# Editing a nanobody against a DUF1659 protein

The target is a DUF1659 domain-containing protein from Bacillota.

Target sequence: MAVISTPQGSRISISYITGKDERGVDVIRSRTYNNIKSSALDQDVMDVAAILSGLQTYPVKSVTRINQVDLSQE

Starting nanobody, numbered sequentially along the chain: QVQLVESGGGLVQAGGSLRLSCAASGFTFAQALEAWFRRAPGKEREFVAYIIDVFDLIEYTDSVKGRFTISRDHAKNTVSLQMNSLRPEDTAVYYCAKFIYYGGRLHAYWGQGTRVTVSA

The predicted pose of the binder on its target:
Amino acid sequence: MAVISTPQGSRISISYITGKDERGVDVIRSRTYNNIKSSALDQDVMDVAAILSGLQTYPVKSVTRINQVDLSQE
Amino acid sequence: QVQLVESGGGLVQAGGSLRLSCAASGFTFAQALEAWFRRAPGKEREFVAYIIDVFDLIEYTDSVKGRFTISRDHAKNTVSLQMNSLRPEDTAVYYCAKFIYYGGRLHAYWGQGTRVTVSA
């Protein structure tokens, strides 16, 4: 009885600071990317996030990676 | 040391198709963003499409969505832009570009451009 672990595509959320509200509090906007190759290295993800940040003016607040695996039994 | 060479431009009638290719040398980073931009006469350069292989992610500007397809051939280190249902407003010089993050800086590499003319 063996458990099979099947990696699924990763999800990446990049949060940006897009401005401040009337009280001076940071306004955060996020962009989510689905179906990222499960084999992608965290360093590659961060390098791509830096590229995407450099193509627009908003500073990156955070990068979050969510990995998913499907478990089954054969 | 990174060199980008576009090809495939030309004159085509509206409704026709063209396939642009961008051959790259001296570059093998998997984390690159590879893109097509275009500059129409009298206008600023505008984004057309990009592909990020590491993310398996493709994006298009709205005006070409459904008509243009970007793709990458890892073996030949080429990026292609299949342009279908062409319109006169697609007339422009098309540039391929690569963006990489290295040494704490964003680096941008551009080809010399290939001219596309779409006649009414």

The structures and binding effects described here, however plausible, are computed rather than measured.

## The hydrophobic contacts of CDR1 and CDR2

The starting nanobody is the first parent, the design to beat. Its Phe55, in CDR2, rests against the target's Tyr33, Ile36, Val45 and Val48. Does F55S raise, lower or preserve binding?

It lowers predicted binding, and the edit is dropped. The variant cannot be placed reliably on the target, but a small, polar serine probably leaves this greasy patch poorly covered.

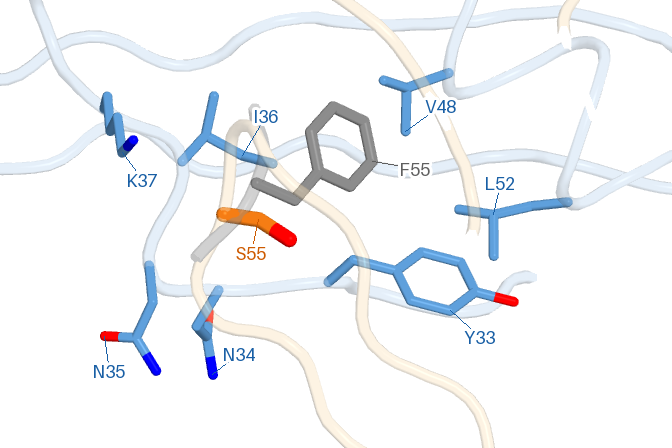
F55S beside target Tyr33, Ile36 and Val48, with the old side chain in gray, the new one in orange and target residues in blue. Each close-up shows one of several predicted models, with close polar atoms joined by dashes; some don't hold up in repeat predictions, and the text doesn't count them.

In CDR1, the binder's Leu33 touches Ile51 and Leu55 on a target helix. Does L33M do anything to binding at all?

Yes, it strengthens predicted binding, and this design becomes the parent. Met33 keeps both contacts and adds target Leu52, while binder Asp56 gains a salt bridge to target Lys37. Methionine's flexible, unbranched chain may follow the helix surface more closely.

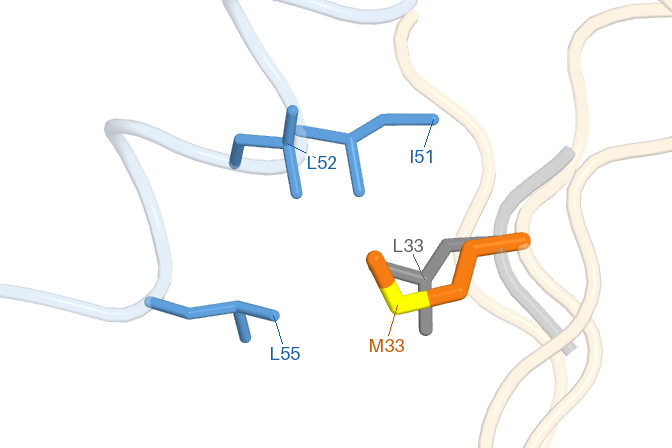
L33M with target Ile51, Leu52 and Leu55.

The next design combines F55W, E59L and Y101M. In the new parent, Phe55 contacts target Ile36, Ala40, Val45 and Val48, and its backbone hydrogen-bonds to that of target Lys37. Binder Glu59 forms a salt bridge with target Arg31, and Tyr101 in CDR3 touches target Ala50. Is this combination likely to hurt the interaction?

Yes, it is predicted to hurt, so the parent stays. On the target, the new tryptophan adds Ile12, Tyr33 and Leu52 but leaves Ala40, the leucine meets Tyr33, and the methionine adds Asp47 and Ile51. The salt bridges to target Arg31 and Lys37 disappear, however. Lost charge pairing may outweigh the extra packing, though no edit can be blamed individually.

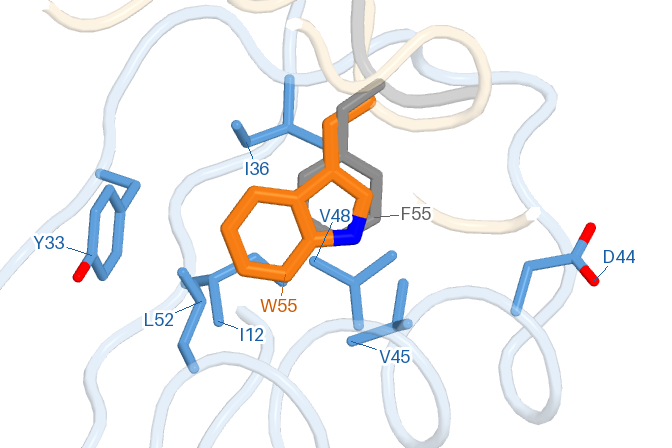
F55W among target Ile12, Tyr33, Ile36, Val45, Val48 and Leu52.

Now take V54Y, L57Y and Y101A. The binder's Val54 and Leu57, both in CDR2, lie against target Asp44 and Tyr33 respectively, and its Tyr101 against target Ala50. This design and the parent bind about equally: true or false?

False; the design is predicted to bind far worse, and no dependable complex emerges. The tyrosines may crowd CDR2 while alanine strips away a CDR3 contact.

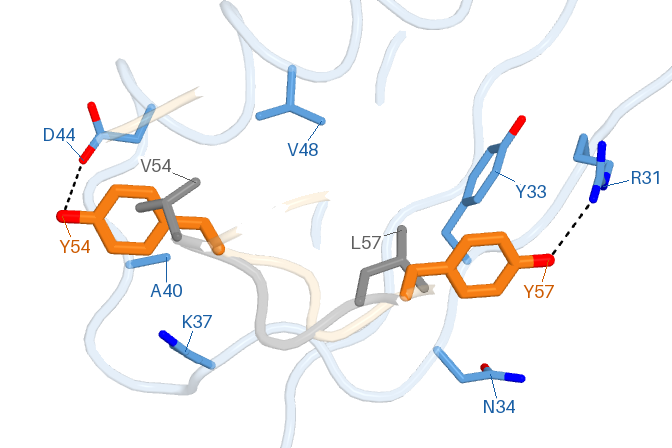
V54Y and L57Y near target Tyr33, Lys37 and Asp44.

A32F, Y50I and F99S span all three binding loops. Binder Ala32 grazes target Ile51, binder Tyr50 brushes target Tyr33 and Leu52, and binder Phe99 sits against target Leu55. Do these edits raise, lower or preserve binding?

They lower predicted binding sharply, leaving no trustworthy structure. Serine may uncover the target's Leu55, or phenylalanine may not fit where alanine does; this design cannot separate the effects.

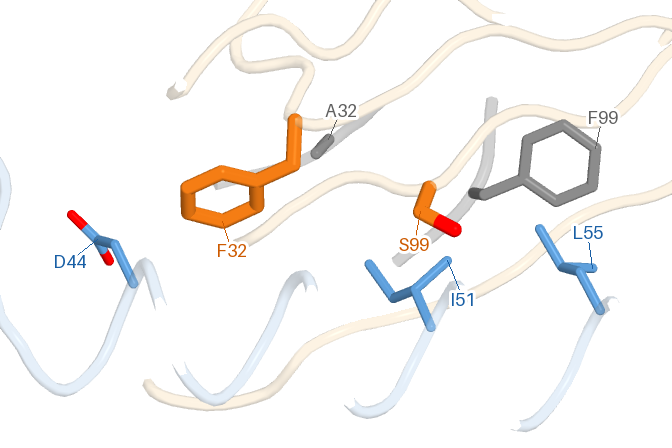
A32F and F99S with target Asp44, Ile51 and Leu55.

The parent's Met33 spans target Ile51, Leu52 and Leu55. Does M33W make any difference to binding?

Yes, it greatly weakens predicted binding, and the model finds no convincing placement. A site that accepts leucine and prefers methionine probably lacks room for a rigid double ring.

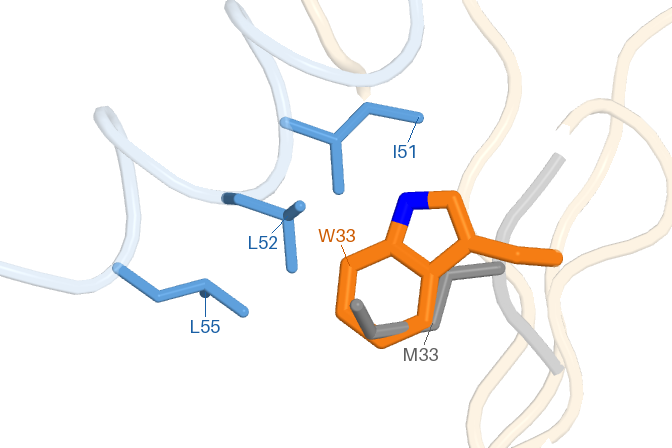
M33W laid onto the parent's pose, beside target Ile51, Leu52 and Leu55.

## Around the target's helix and strands

In CDR3, binder Leu106 lies over Ile51 and Gly54 of the target helix. Is L106I likely to hurt the interaction?

Yes, modelled binding is weaker. Binder Ile106 keeps target Ile51 but loses Gly54. Elsewhere, binder Asp56 lets go of target Lys37, although binder Tyr101 gains some packing. Isoleucine branches closer to the backbone, which may keep it from reaching the hollow that glycine leaves on a helix.

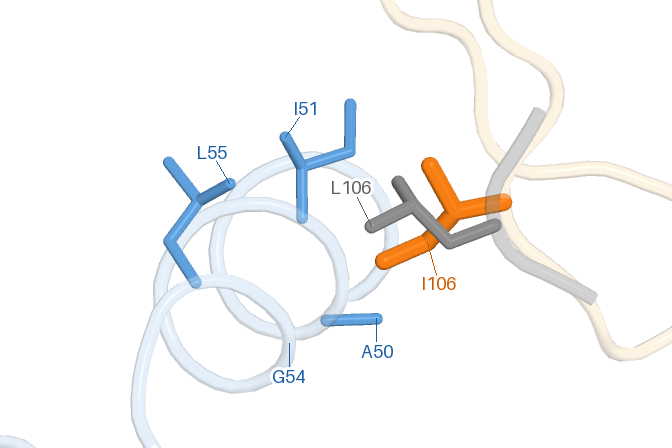
L106I with target Ala50, Ile51, Gly54 and Leu55.

Y50W replaces the CDR2 tyrosine that only skims target Tyr33 and Leu52. Is it true that this design and the parent bind about equally?

No, it is predicted to bind worse. Binder Trp50 now packs against both residues, while binder Gln31 loses target Asp47. The larger ring may nudge the nanobody out of position, but the contacts do not clearly explain the result.

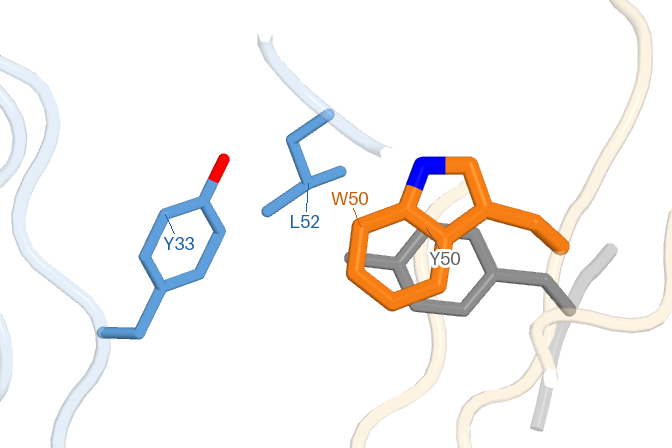
Y50W beside target Tyr33 and Leu52.

Binder Leu57 leans on Tyr33 in a target strand. Does L57E raise, lower or preserve binding?

It lowers predicted binding by a wide margin, with no reliable complex to inspect. Although target Arg31 is nearby, glutamate probably sacrifices nonpolar packing on the ring and puts a charge where it is costly to bury.

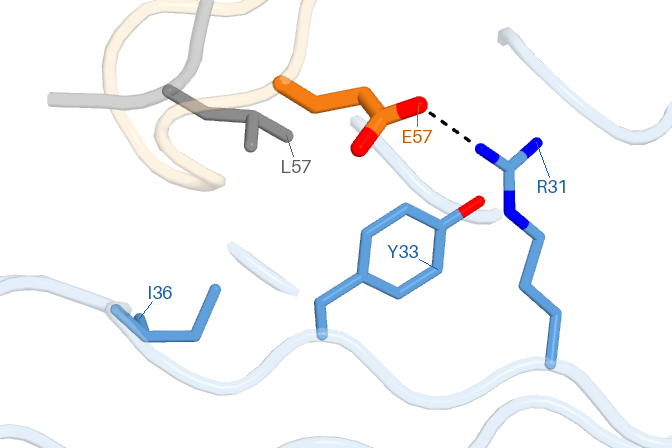
L57E near target Arg31, Tyr33 and Ile36.

The parent's Asp53, in CDR2, makes only glancing contact with Lys37 in a target loop. Does D53I do anything to binding?

Not really; it is predicted to be neutral, and the parent is kept. Binder Ile53 makes a backbone hydrogen bond to target Lys37, while binder Asp56 loses its salt bridge to that lysine. The changes may cancel, or neither may matter much.

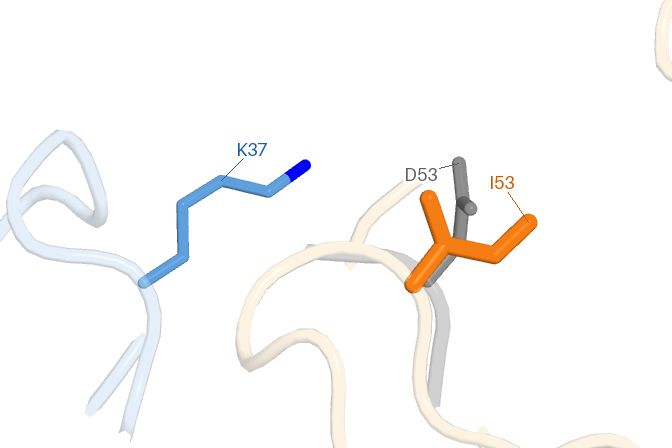
D53I next to target Lys37.

## Where the three loops meet the target

Consider M33V, I100V and Y101R together. Binder Met33 covers target Ile51, Leu52 and Leu55, while in CDR3, Ile100 scarcely reaches target Ile51 and Tyr101 touches target Ala50. Would you expect these edits to hurt?

They do, in the prediction. Binder Arg101 gains a salt bridge to target Asp47, though the one to target Lys37 is lost, and binder Val100 remains marginal. Binder Val33 touches target Val48 and Ile51 but misses Leu52 and Leu55. Valine's short reach is a plausible cause, but it is not tested alone.

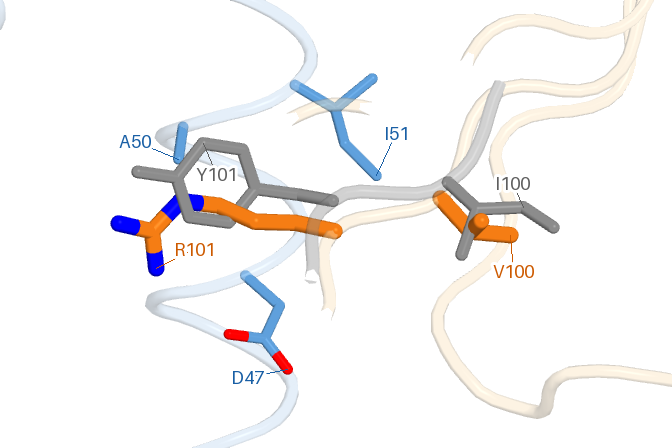
Y101R and I100V with target Asp47, Ala50 and Ile51.

Another design carries M33I, I52W and D56T. Besides the methionine on the target helix, it replaces binder Ile52, which contacts target Val48, and binder Asp56, which pairs with target Lys37. It binds about as well as the parent: true or false?

False; computed binding is far worse, and the arrangement of the complex is uncertain. Tryptophan may be too bulky against the helix, and the other edits may cost reach and charge pairing.

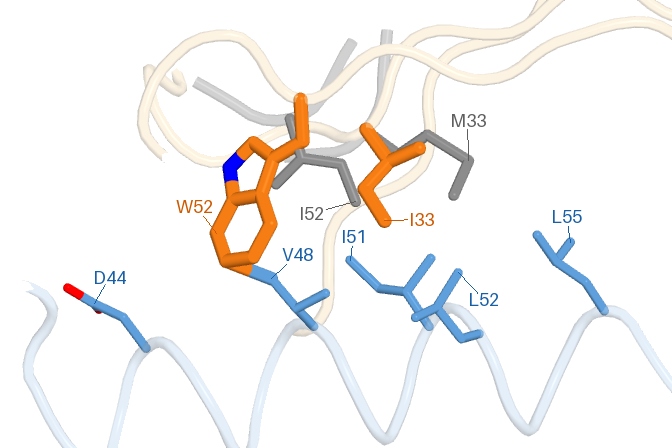
M33I and I52W beside target Val48, Ile51, Leu52 and Leu55.

Return to binder Tyr50 and its faint contact with target Tyr33 and Leu52. Does Y50R raise, lower or preserve binding?

It lowers predicted binding. The arginine just grazes target Leu52, binder Met33 loses its contact with that residue, and other contacts shift along the helix. Since tryptophan also does worse here, tyrosine may help position its neighbors despite touching little itself.

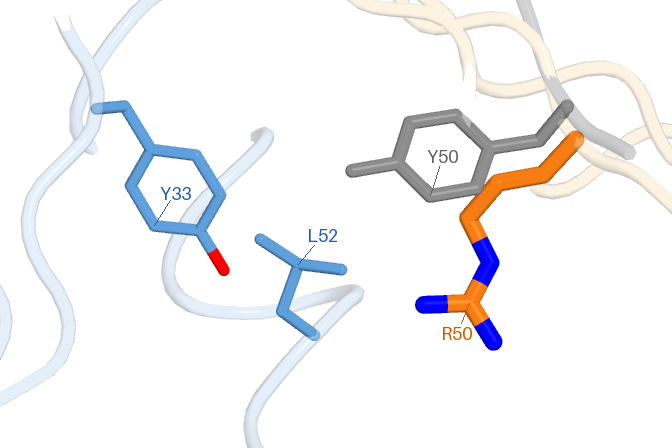
Y50R with target Tyr33 and Leu52.

Next come A32F, F55Y and L57F. Binder Ala32 lies at the edge of target Ile51, binder Phe55 covers the patch around target Ile36 and Val45, and binder Leu57 meets target Tyr33. Do these edits change binding at all?

Yes, they weaken predicted binding severely, and no credible bound structure results. The added rings may crowd the interface, and tyrosine may bury a hydroxyl without a partner. Both designs containing A32F fare badly, but neither isolates it.

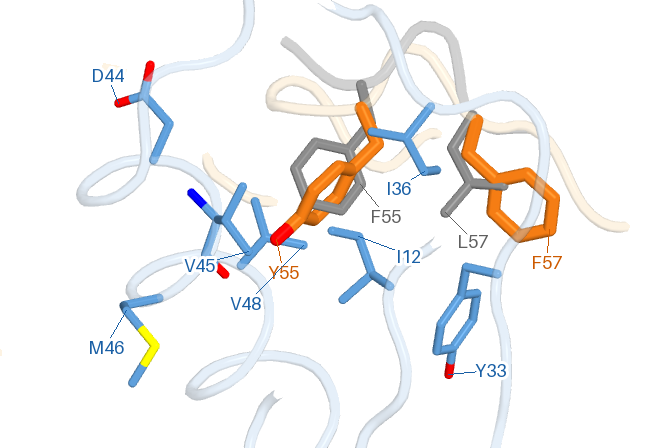
F55Y and L57F laid onto the parent's pose, near target Tyr33, Ile36, Val45 and Val48.

D56N, L57V and Y101D alter the binder residues that touch target Lys37, Tyr33 and Ala50, respectively. Are they likely to hurt the interaction?

Yes, the predicted loss is large. Without a reliable structure the reasons are tentative: asparagine cannot form a salt bridge, valine has less reach, and the new aspartate may repel target Asp47.

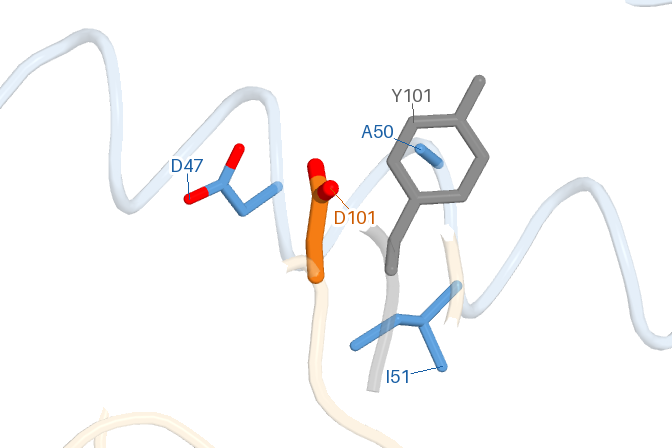
Y101D near target Asp47, Ala50 and Ile51.

I52V, V54R and E59K all fall in CDR2, where the parent's Ile52 touches target Val48, its Val54 touches target Asp44, and its Glu59 pairs with target Arg31. Is it true that binding stays about the same?

No, it is predicted to be far worse, and the nanobody has no well-defined placement. Lysine would put a positive charge opposite target Arg31, a likely penalty, although the other edits may contribute.

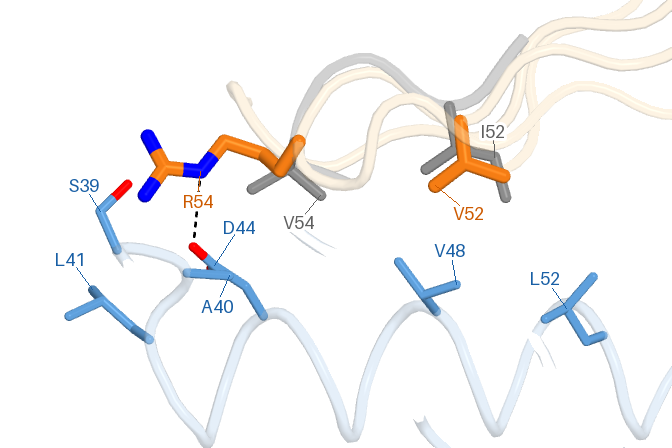
V54R and I52V with target Ala40, Asp44, Val48 and Leu52.

Now combine Q31P, F55L and H107Y. In CDR1, Gln31 touches target Asp47. Binder Phe55 covers target Ile36, Ala40, Val45 and Val48, and His107 in CDR3 has no lasting target contact. Do these edits raise, lower or preserve binding?

They raise predicted binding greatly, and all three are kept. Binder Pro31 rests on target Asp44 as well as Asp47. Binder Leu55 retains target Ile36, Val45 and Val48 and the backbone hydrogen bond to Lys37, although the salt bridge to that lysine goes. Binder Tyr107 makes no steady contact either. Proline may stiffen CDR1 and leucine may fit more comfortably, but the contacts do not explain so large a gain, and no single edit can take the credit.

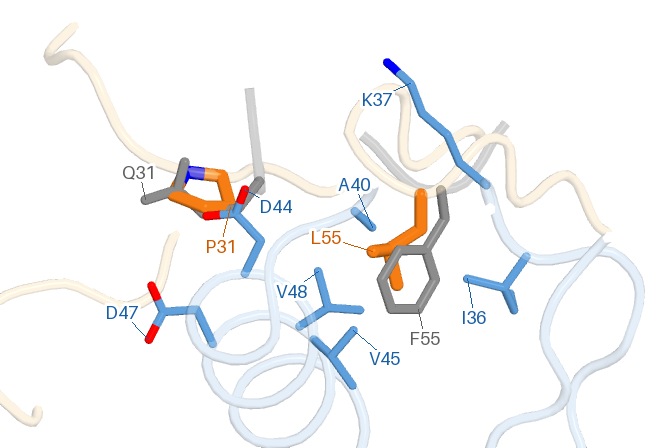
F55L and Q31P with target Ile36, Lys37, Asp44, Val45, Asp47 and Val48.

## The interface as a whole

The best design of the series carries Q31P, L33M, F55L and H107Y. It is predicted to bind far better than the start, with moderate confidence in its modelled interface.

Final sequence: QVQLVESGGGLVQAGGSLRLSCAASGFTFAPAMEAWFRRAPGKEREFVAYIIDVLDLIEYTDSVKGRFTISRDHAKNTVSLQMNSLRPEDTAVYYCAKFIYYGGRLYAYWGQGTRVTVSA

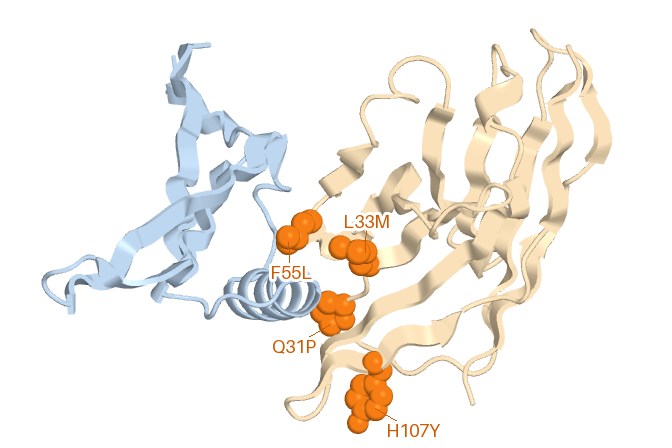
The final complex, with the target in pale blue, the binder in pale orange and the side chains that differ from the start as orange spheres.

The predictions favor hydrophobic side chains that fit the target's helix and neighboring strands without crowding them. At binder position 33, flexible methionine does best among those tried against target Ile51, Leu52 and Leu55. Binder position 55 favors a nonpolar residue over target Ile36, Val45 and Val48, with leucine in the best design. Leucine also suits binder position 57, against target Tyr33, and position 106, over target Gly54, while tyrosine is preferred at binder position 50.

The binder's Pro31, Ile52, Val54, Phe99 and Tyr101 complete the packing on the helix, and its Glu59 pairs with target Arg31, though the evidence for these comes from combined edits. The salt bridge to target Lys37 appears dispensable.

On the binder, the predictions disfavor tryptophan at 33 or 50, arginine at 50, serine at 55, glutamate at 57 and isoleucine at 106. More tentatively, they discourage placing like charges opposite target Arg31 or Asp47. Extra contacts alone do not ensure better predicted binding; the shape of the side chain making them seems to matter more.